The target was H/ACA ribonucleoprotein complex subunit 2 from Stramenopiles.

Target sequence: MSDTESSKKHSSSSSYEERVKHVSVIAKPLASKKQTKRAYKVVKKATKVKSIKRGVKEVVKGIRKGEKGVCIIAGDISPVDVISHIPVLCEENDIPYIFTPSKVDLGASALSKRPTSCILITPNKAGFNVQDAYDELLEDVKQVQPTY

Starting binder sequence: GEEEGLSPEERRRLRRRRYKVRVARYILEVLESGDYSPEKLREVEEILRYFYKDPEFREAMREVFQ

A model of the two together, with the target as the first chain:
Amino acid sequence: MSDTESSKKHSSSSSYEERVKHVSVIAKPLASKKQTKRAYKVVKKATKVKSIKRGVKEVVKGIRKGEKGVCIIAGDISPVDVISHIPVLCEENDIPYIFTPSKVDLGASALSKRPTSCILITPNKAGFNVQDAYDELLEDVKQVQPTY
Amino acid sequence: GEEEGLSPEERRRLRRRRYKVRVARYILEVLESGDYSPEKLREVEEILRYFYKDPEFREAMREVFQ
Repeated sequence: MSDTESSKKHSSSSSYEERVKHVSVIAKPLASKKQTKRAYKVVKKATKVKSIKRGVKEVVKGIRKGEKGVCIIAGDISPVDVISHIPVLCEENDIPYIFTPSKVDLGASALSKRPTSCILITPNKAGFNVQDAYDELLEDVKQVQPTY
Repeated sequence: GEEEGLSPEERRRLRRRRYKVRVARYILEVLESGDYSPEKLREVEEILRYFYKDPEFREAMREVFQ
């Protein structure tokens, strides 16, 4: 209930740090605060031009039909098996993916009042505004991918 | 590079295996951290419950934990 550290900026900086506390151990790579803000901005823009799939069912269907893009996965999903197959599917299909800390915030970025477990951004002909922001996000995701 | 010359099925298997090795490494990292709080151990149990019945994951675990 109480959150007094951030005073008036409750919905900004301290929000990220609070969200990160609830992230699962497999929520890697995890977007930084800056990357998270960019991811949510891109999700919002893509939503407005109807270029997303939201939720496990739609995301799985889209990937299996051959759709490409970037997948944003909420890192605070419990139990973990709800989303455990999504990273596997993304790896199999060469889809860049990244976790952000909060299913509630991810849902809000897609203009939804419900929490959202994952979103696939599908940049078909979403226009230049969405393309530029999408390309920045894609670069972020590629930079944080682990190497073996 | 390492995917050159692989069939689509072989490439998918390689990528699945790489990810499963990474999950095994996440588990190892938790165990090496010494943080055995009930919350952390529950997360490990959830991961294992999903992945352990998968022979490829069991191979990944053997690779990482030896």

Every structure and every statement about binding below comes from computational prediction, not from measurement.

The first mutant combined Y19K and R22F in the binder's first helix and was predicted to be strongly deleterious relative to the starting design, the initial reference. Y19 had rested against target P87, V88 and E91, while R22 had formed a salt bridge with target E91, hydrogen-bonded to Y97 and touched P146 and Y148. The mutant could not be placed reliably on the target. Losing an aromatic surface and a charge pair together may have been too much, though neither mutation could be blamed individually.

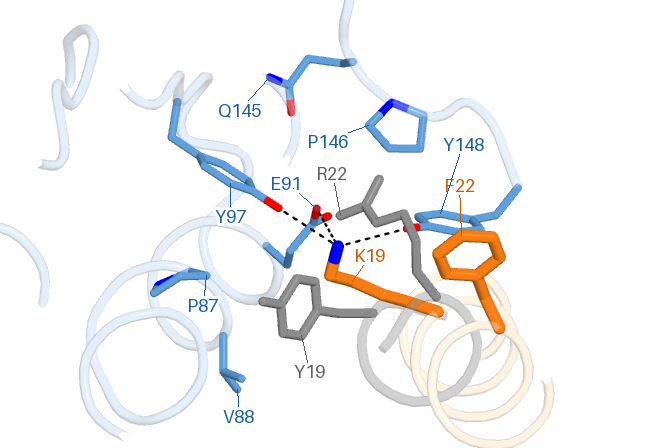
Y19K and R22F near target P87, V88, E91 and Y97, with old side chains in gray, new ones in orange and target residues in blue. Dashes in these pictures mark polar contacts in a single prediction; the text goes by what most predictions agree on, which may be fewer bonds.

R18M with I47V was predicted to be neutral. Methionine lay against target Y148 as arginine had, suggesting that this contact needed no charge. In the second helix, the shorter valine kept target I26 but no longer reached V25. The reference was unchanged.

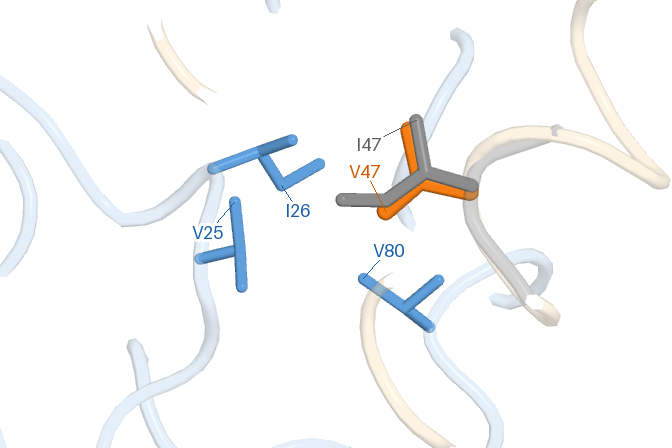
I47V beside target V25, I26 and V80.

The pair R22I and Y26E was also predicted to be tolerated, without displacing the reference. Isoleucine retained only target P146, giving up the salt bridge to E91 among other contacts. Glutamate at binder position 26 traded the ring's packing against target I26 and K28 for contact with V25 and a salt bridge to K28. Binder Y19 also gained a hydrogen bond to the target's I26 backbone. Gains may have offset losses, and R22 was evidently dispensable in this combination.

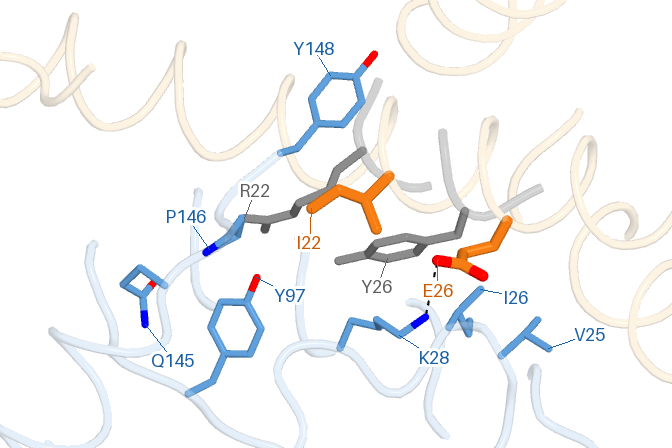
R22I and Y26E with target V25, I26, K28 and P146.

With Y26Q alone, predicted affinity decreased, and the mutation was dropped. Tyrosine had leaned on target I26 and K28, whereas glutamine only grazed them and V25. Having neither a broad ring nor a charge, it probably had little with which to engage this loop.

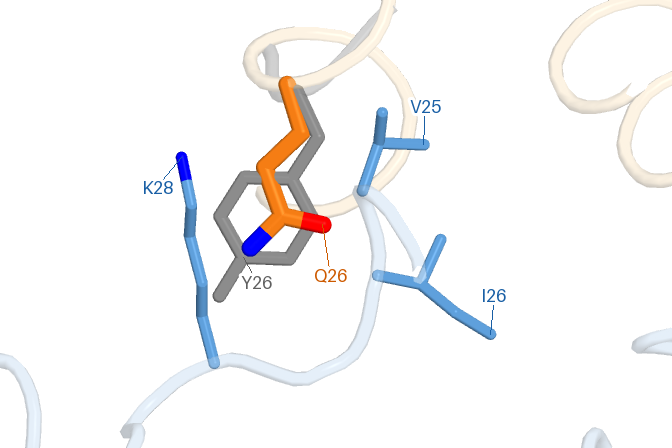
Y26Q next to target V25, I26 and K28.

R25Y, in the first helix, left predicted affinity essentially unchanged and was not kept. The arginine had only brushed target Y148, and the tyrosine found no lasting partner, so there was apparently little to lose.

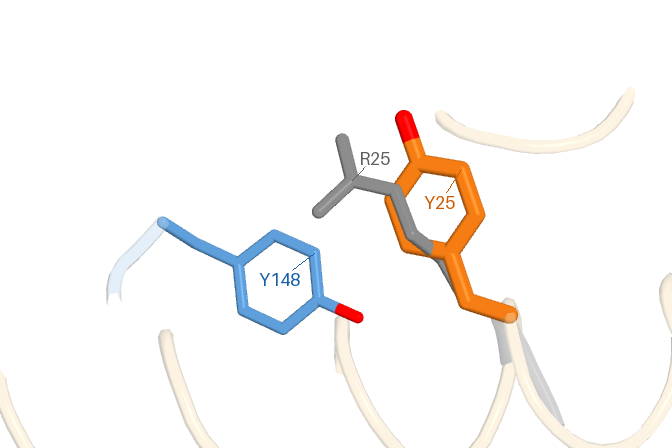
R25Y and target Y148.

The mutant carrying R15H and E29Q underperformed badly in silico. Binder R15 had lain against target E91 and D94, forming a salt bridge with D94, and binder E29 had paired with target K28. No dependable binding mode emerged for the mutant. Histidine is shorter than arginine and mostly uncharged, and glutamine is neutral, so weakened charge pairing was a plausible cause, at either position or both.

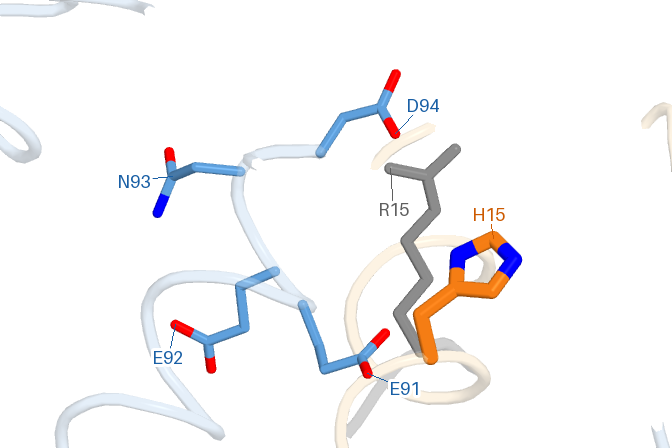
R15H, overlaid on the reference pose, near target E91, E92 and D94.

Y50F, in the second helix, was predicted to be neutral and was not adopted. Phenylalanine preserved the contacts with target D81 and S84 and added H85, while binder I47 lost target V25 and binder F51 lost target S84. The tyrosine hydroxyl seemed to contribute little.

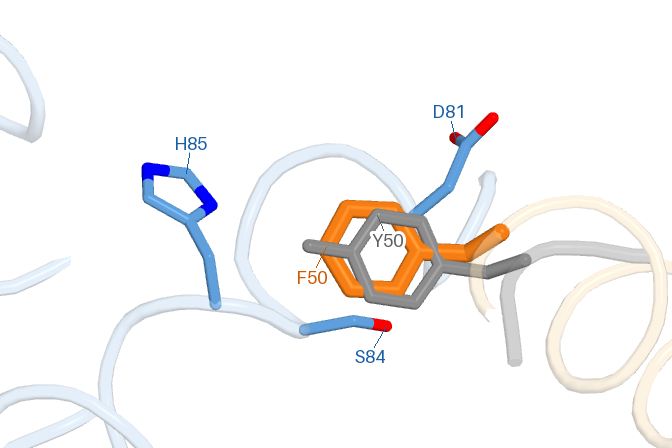
Y50F beside target D81, S84 and H85.

R42S together with E43S was predicted to be tolerated, although the binder shifted on the target. R42 had scarcely reached target S78, and its replacement made no steady contact. E43 had touched target S24 and hydrogen-bonded to the backbone of V25, but serine bonded instead to the backbone and side chain of target D81. In the first helix, R12 took over the salt bridge to target D94, and R15 paired with target E91. This alternative arrangement offered no predicted gain, so the reference stayed.

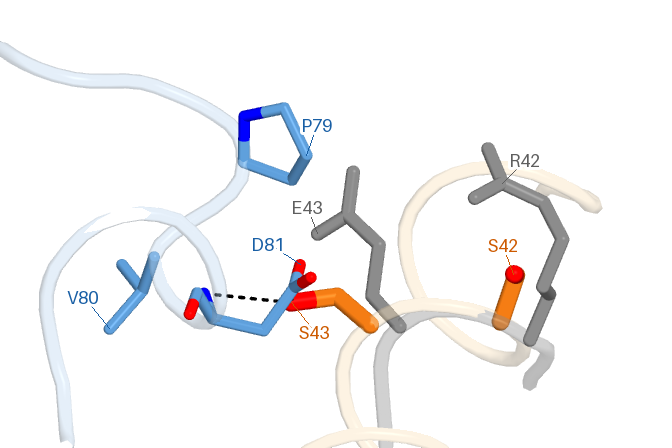
E43S and R42S near target P79, V80 and D81, with the old binder overlaid on the new pose.

Combining R13A with V30L made no appreciable difference in silico, and neither was retained. Binder position 13 had no persistent target contact as arginine or alanine. Leucine at position 30 met target V25 just as valine had, so the extra carbon apparently added little to this hydrophobic contact.

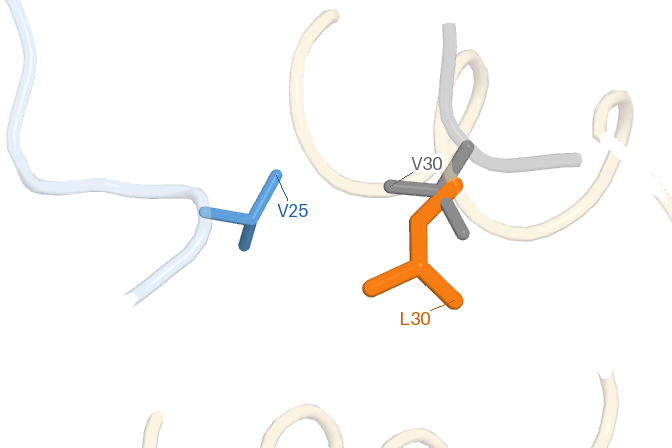
V30L against target V25.

R11Y was expected to reduce affinity and was discarded. The arginine had been at the fringe of target E92, and the tyrosine only skimmed D94. Binder R15 even gained polar contacts with target E91, so the contacts did not explain the decline. One possibility was weaker long-range attraction to this acidic patch.

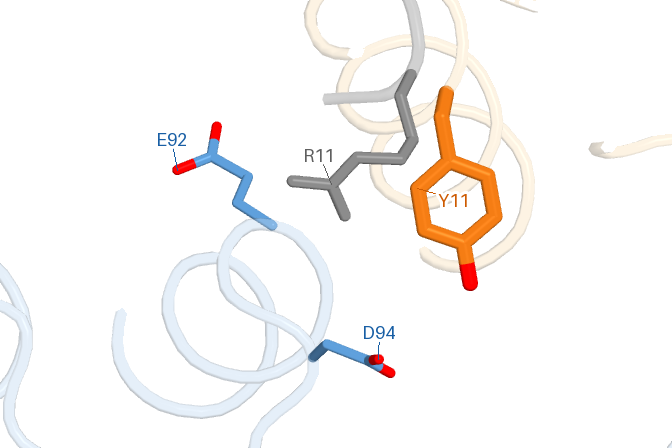
R11Y near target E92 and D94.

The neighboring mutation R12Y was predicted to be severely damaging. R12 had lain against target E92, and with tyrosine in its place the complex could no longer be modelled with confidence. Because this was a single mutation, it showed that the position was sensitive despite its modest contact. A flexible, positive side chain probably suited the acidic surface better than a rigid, neutral ring.

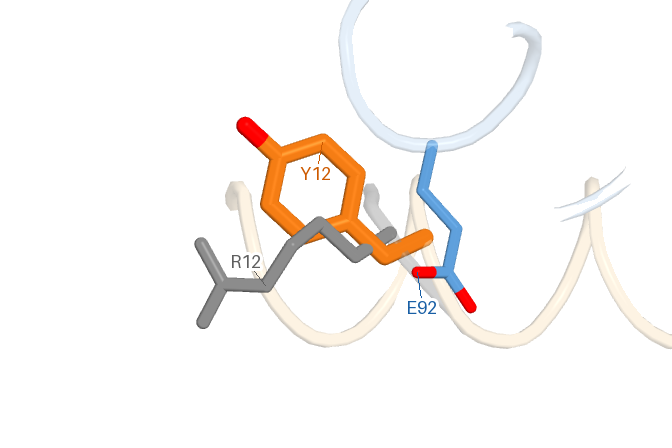
R12Y and target E92.

Y26F was predicted to be neutral, leaving the reference in place. Phenylalanine rested on target I26 and K28 as tyrosine had. Together with the decline for glutamine, this suggested that tyrosine had contributed through its ring more than its hydroxyl.

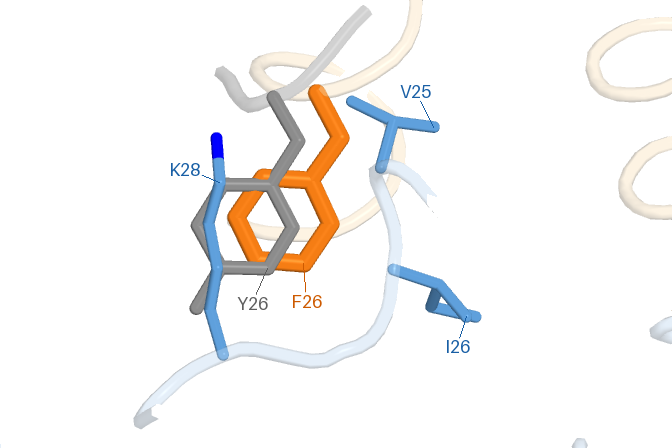
Y26F alongside target V25, I26 and K28.

Predicted affinity fell sharply for R22K with R25D, and the pair was rejected. Lysine kept the salt bridge to target E91 and the contacts with P146 and Y148, and hydrogen-bonded to Y148 in place of Y97. Aspartate lost only the arginine's marginal contact with target Y148. Such small changes did not account for the outcome, especially as both arginines had been replaced before without a predicted penalty. The new negative charge may have been unfavorable near an acidic target surface, but it was not tested alone.

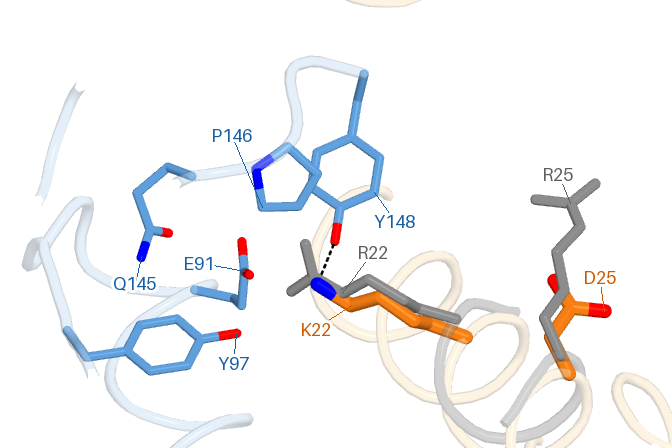
R22K and R25D with target E91, Y97, P146 and Y148.

R15E with F51M was predicted to be highly deleterious, and the model gave no trustworthy pose. Glutamate put a negative charge where arginine had met target E91 and D94, while methionine removed the second-helix ring that had touched target S84. Repulsion at binder position 15 was the more obvious explanation, although a contribution from F51M could not be excluded.

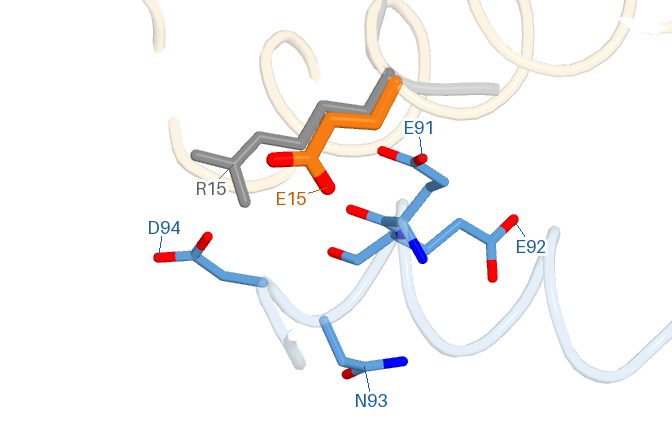
R15E, overlaid on the reference pose, near target E91, E92 and D94.

Y50A was predicted to be beneficial and became the new reference. Alanine kept the contact with target D81 and gave up S84, and binder E46 gained a hydrogen bond to target S78. Since phenylalanine had made no difference here, the gain seemed to come from removing the ring, perhaps letting the second helix settle more comfortably against the target.

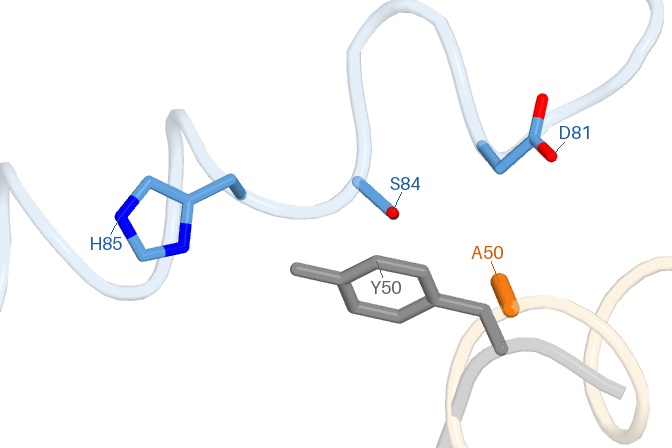
Y50A beside target D81, S84 and H85.

Adding Y26R and E43D to that reference was expected to enhance affinity, and both were carried forward. Arginine lost the ring's contact with target I26 but stayed against K28 and hydrogen-bonded to the backbone of V25. Aspartate preserved glutamate's hydrogen bond to the same target residue's backbone while also fitting against S24 and V25. Both helices thus gripped the loop's main chain. This may have outweighed the like charges of binder R26 and target K28 lying close together, and the loss of binder E29's salt bridge to K28. The credit could not be divided between the two mutations.

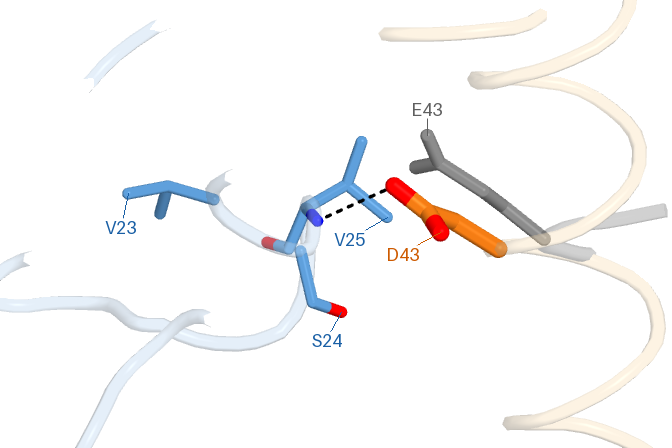
E43D next to target V23, S24 and V25.

Against this updated reference, R15Y with R18V underperformed by a wide margin in silico and was set aside. Tyrosine touched target E91, E92 and Y148 but lost the salt bridge to D94, while valine still reached target Y148. Farther along the helix, binder R26 lost its backbone hydrogen bond. Every mutant lacking R15 had now fared much worse in the predictions, which pointed to a need for its charge, though each had carried a second mutation.

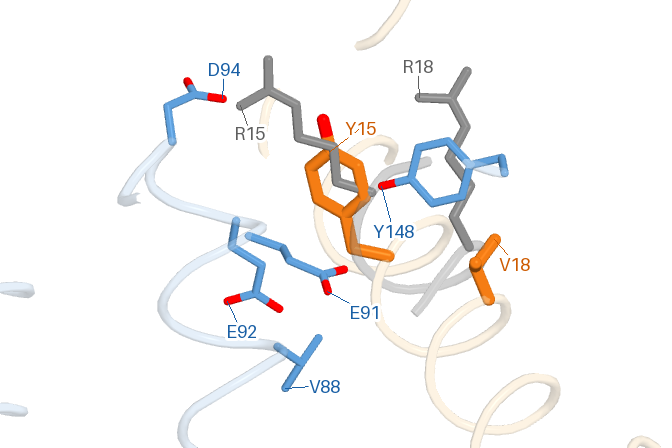
R15Y and R18V with target E91, E92, D94 and Y148.

E63I, in the third helix, was predicted to be neutral and was not kept. Neither side chain made a sustained contact with the target, consistent with a position outside the interface.

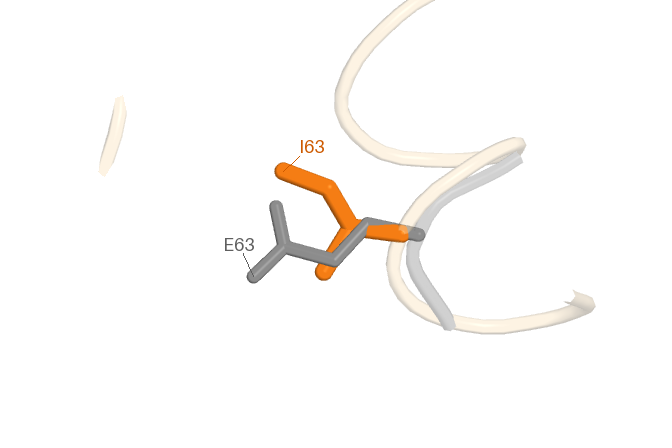
E63I, with no target residue close enough to be drawn.

D43A lowered predicted affinity, so the aspartate stayed. Alanine still touched target V25 but lost S24 and, lacking a polar group, the hydrogen bond to the V25 backbone. Binder R26 also lost contact with target K28. Glutamate, serine and aspartate had each formed hydrogen bonds from this position, suggesting that this ability mattered more than length.

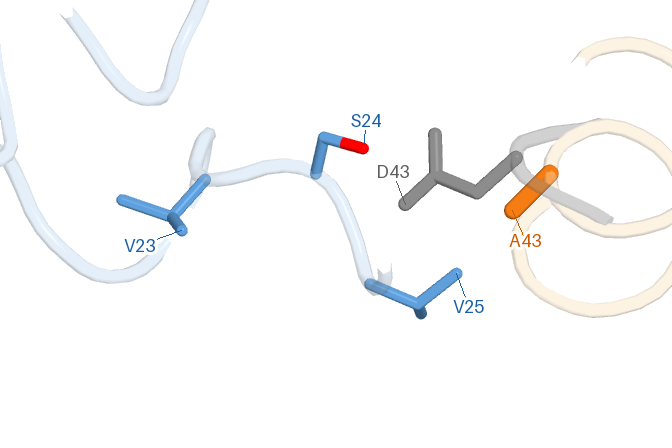
D43A next to target V23, S24 and V25.

The best design overall carried Y26R, E43D and Y50A. It far outperformed the starting design in silico, and its interface was predicted with confidence.

Final binder sequence: GEEEGLSPEERRRLRRRRYKVRVARRILEVLESGDYSPEKLRDVEEILRAFYKDPEFREAMREVFQ

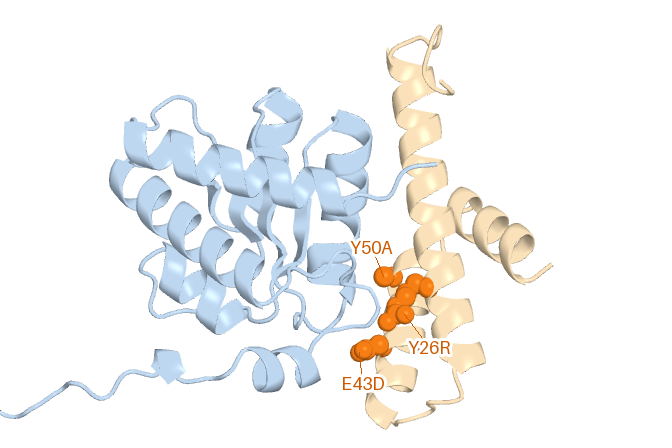
The final complex, with the target in pale blue, the binder in pale orange and the side chains that differ from the start as orange spheres.

The predictions favored a binder that met the target's acidic E91, E92 and D94 with positive, flexible side chains. Arginine was preferred at binder positions 11 and 12 and, on evidence from paired mutations, at 15. R16 also formed a salt bridge with target E92 but was never varied. Binder Y19 covered target P87 and V88 and was replaced only in a pair that fared poorly, whereas R18 and R22 could each give way to a hydrophobic residue in certain combinations.

At the target's S24 to K28 loop, the predictions favored backbone hydrogen bonds from binder R26 and D43 together, flanked by aliphatic side chains at 30 and 47. Near target S78 to S84, they favored a small alanine at binder position 50 over an aromatic ring, with E46 supplying hydrogen bonds. The changes to avoid were tyrosine at binder position 11 or 12, glutamine at 26, alanine at 43 and, less certainly, loss of the positive charge at 15 or an acidic residue at 25.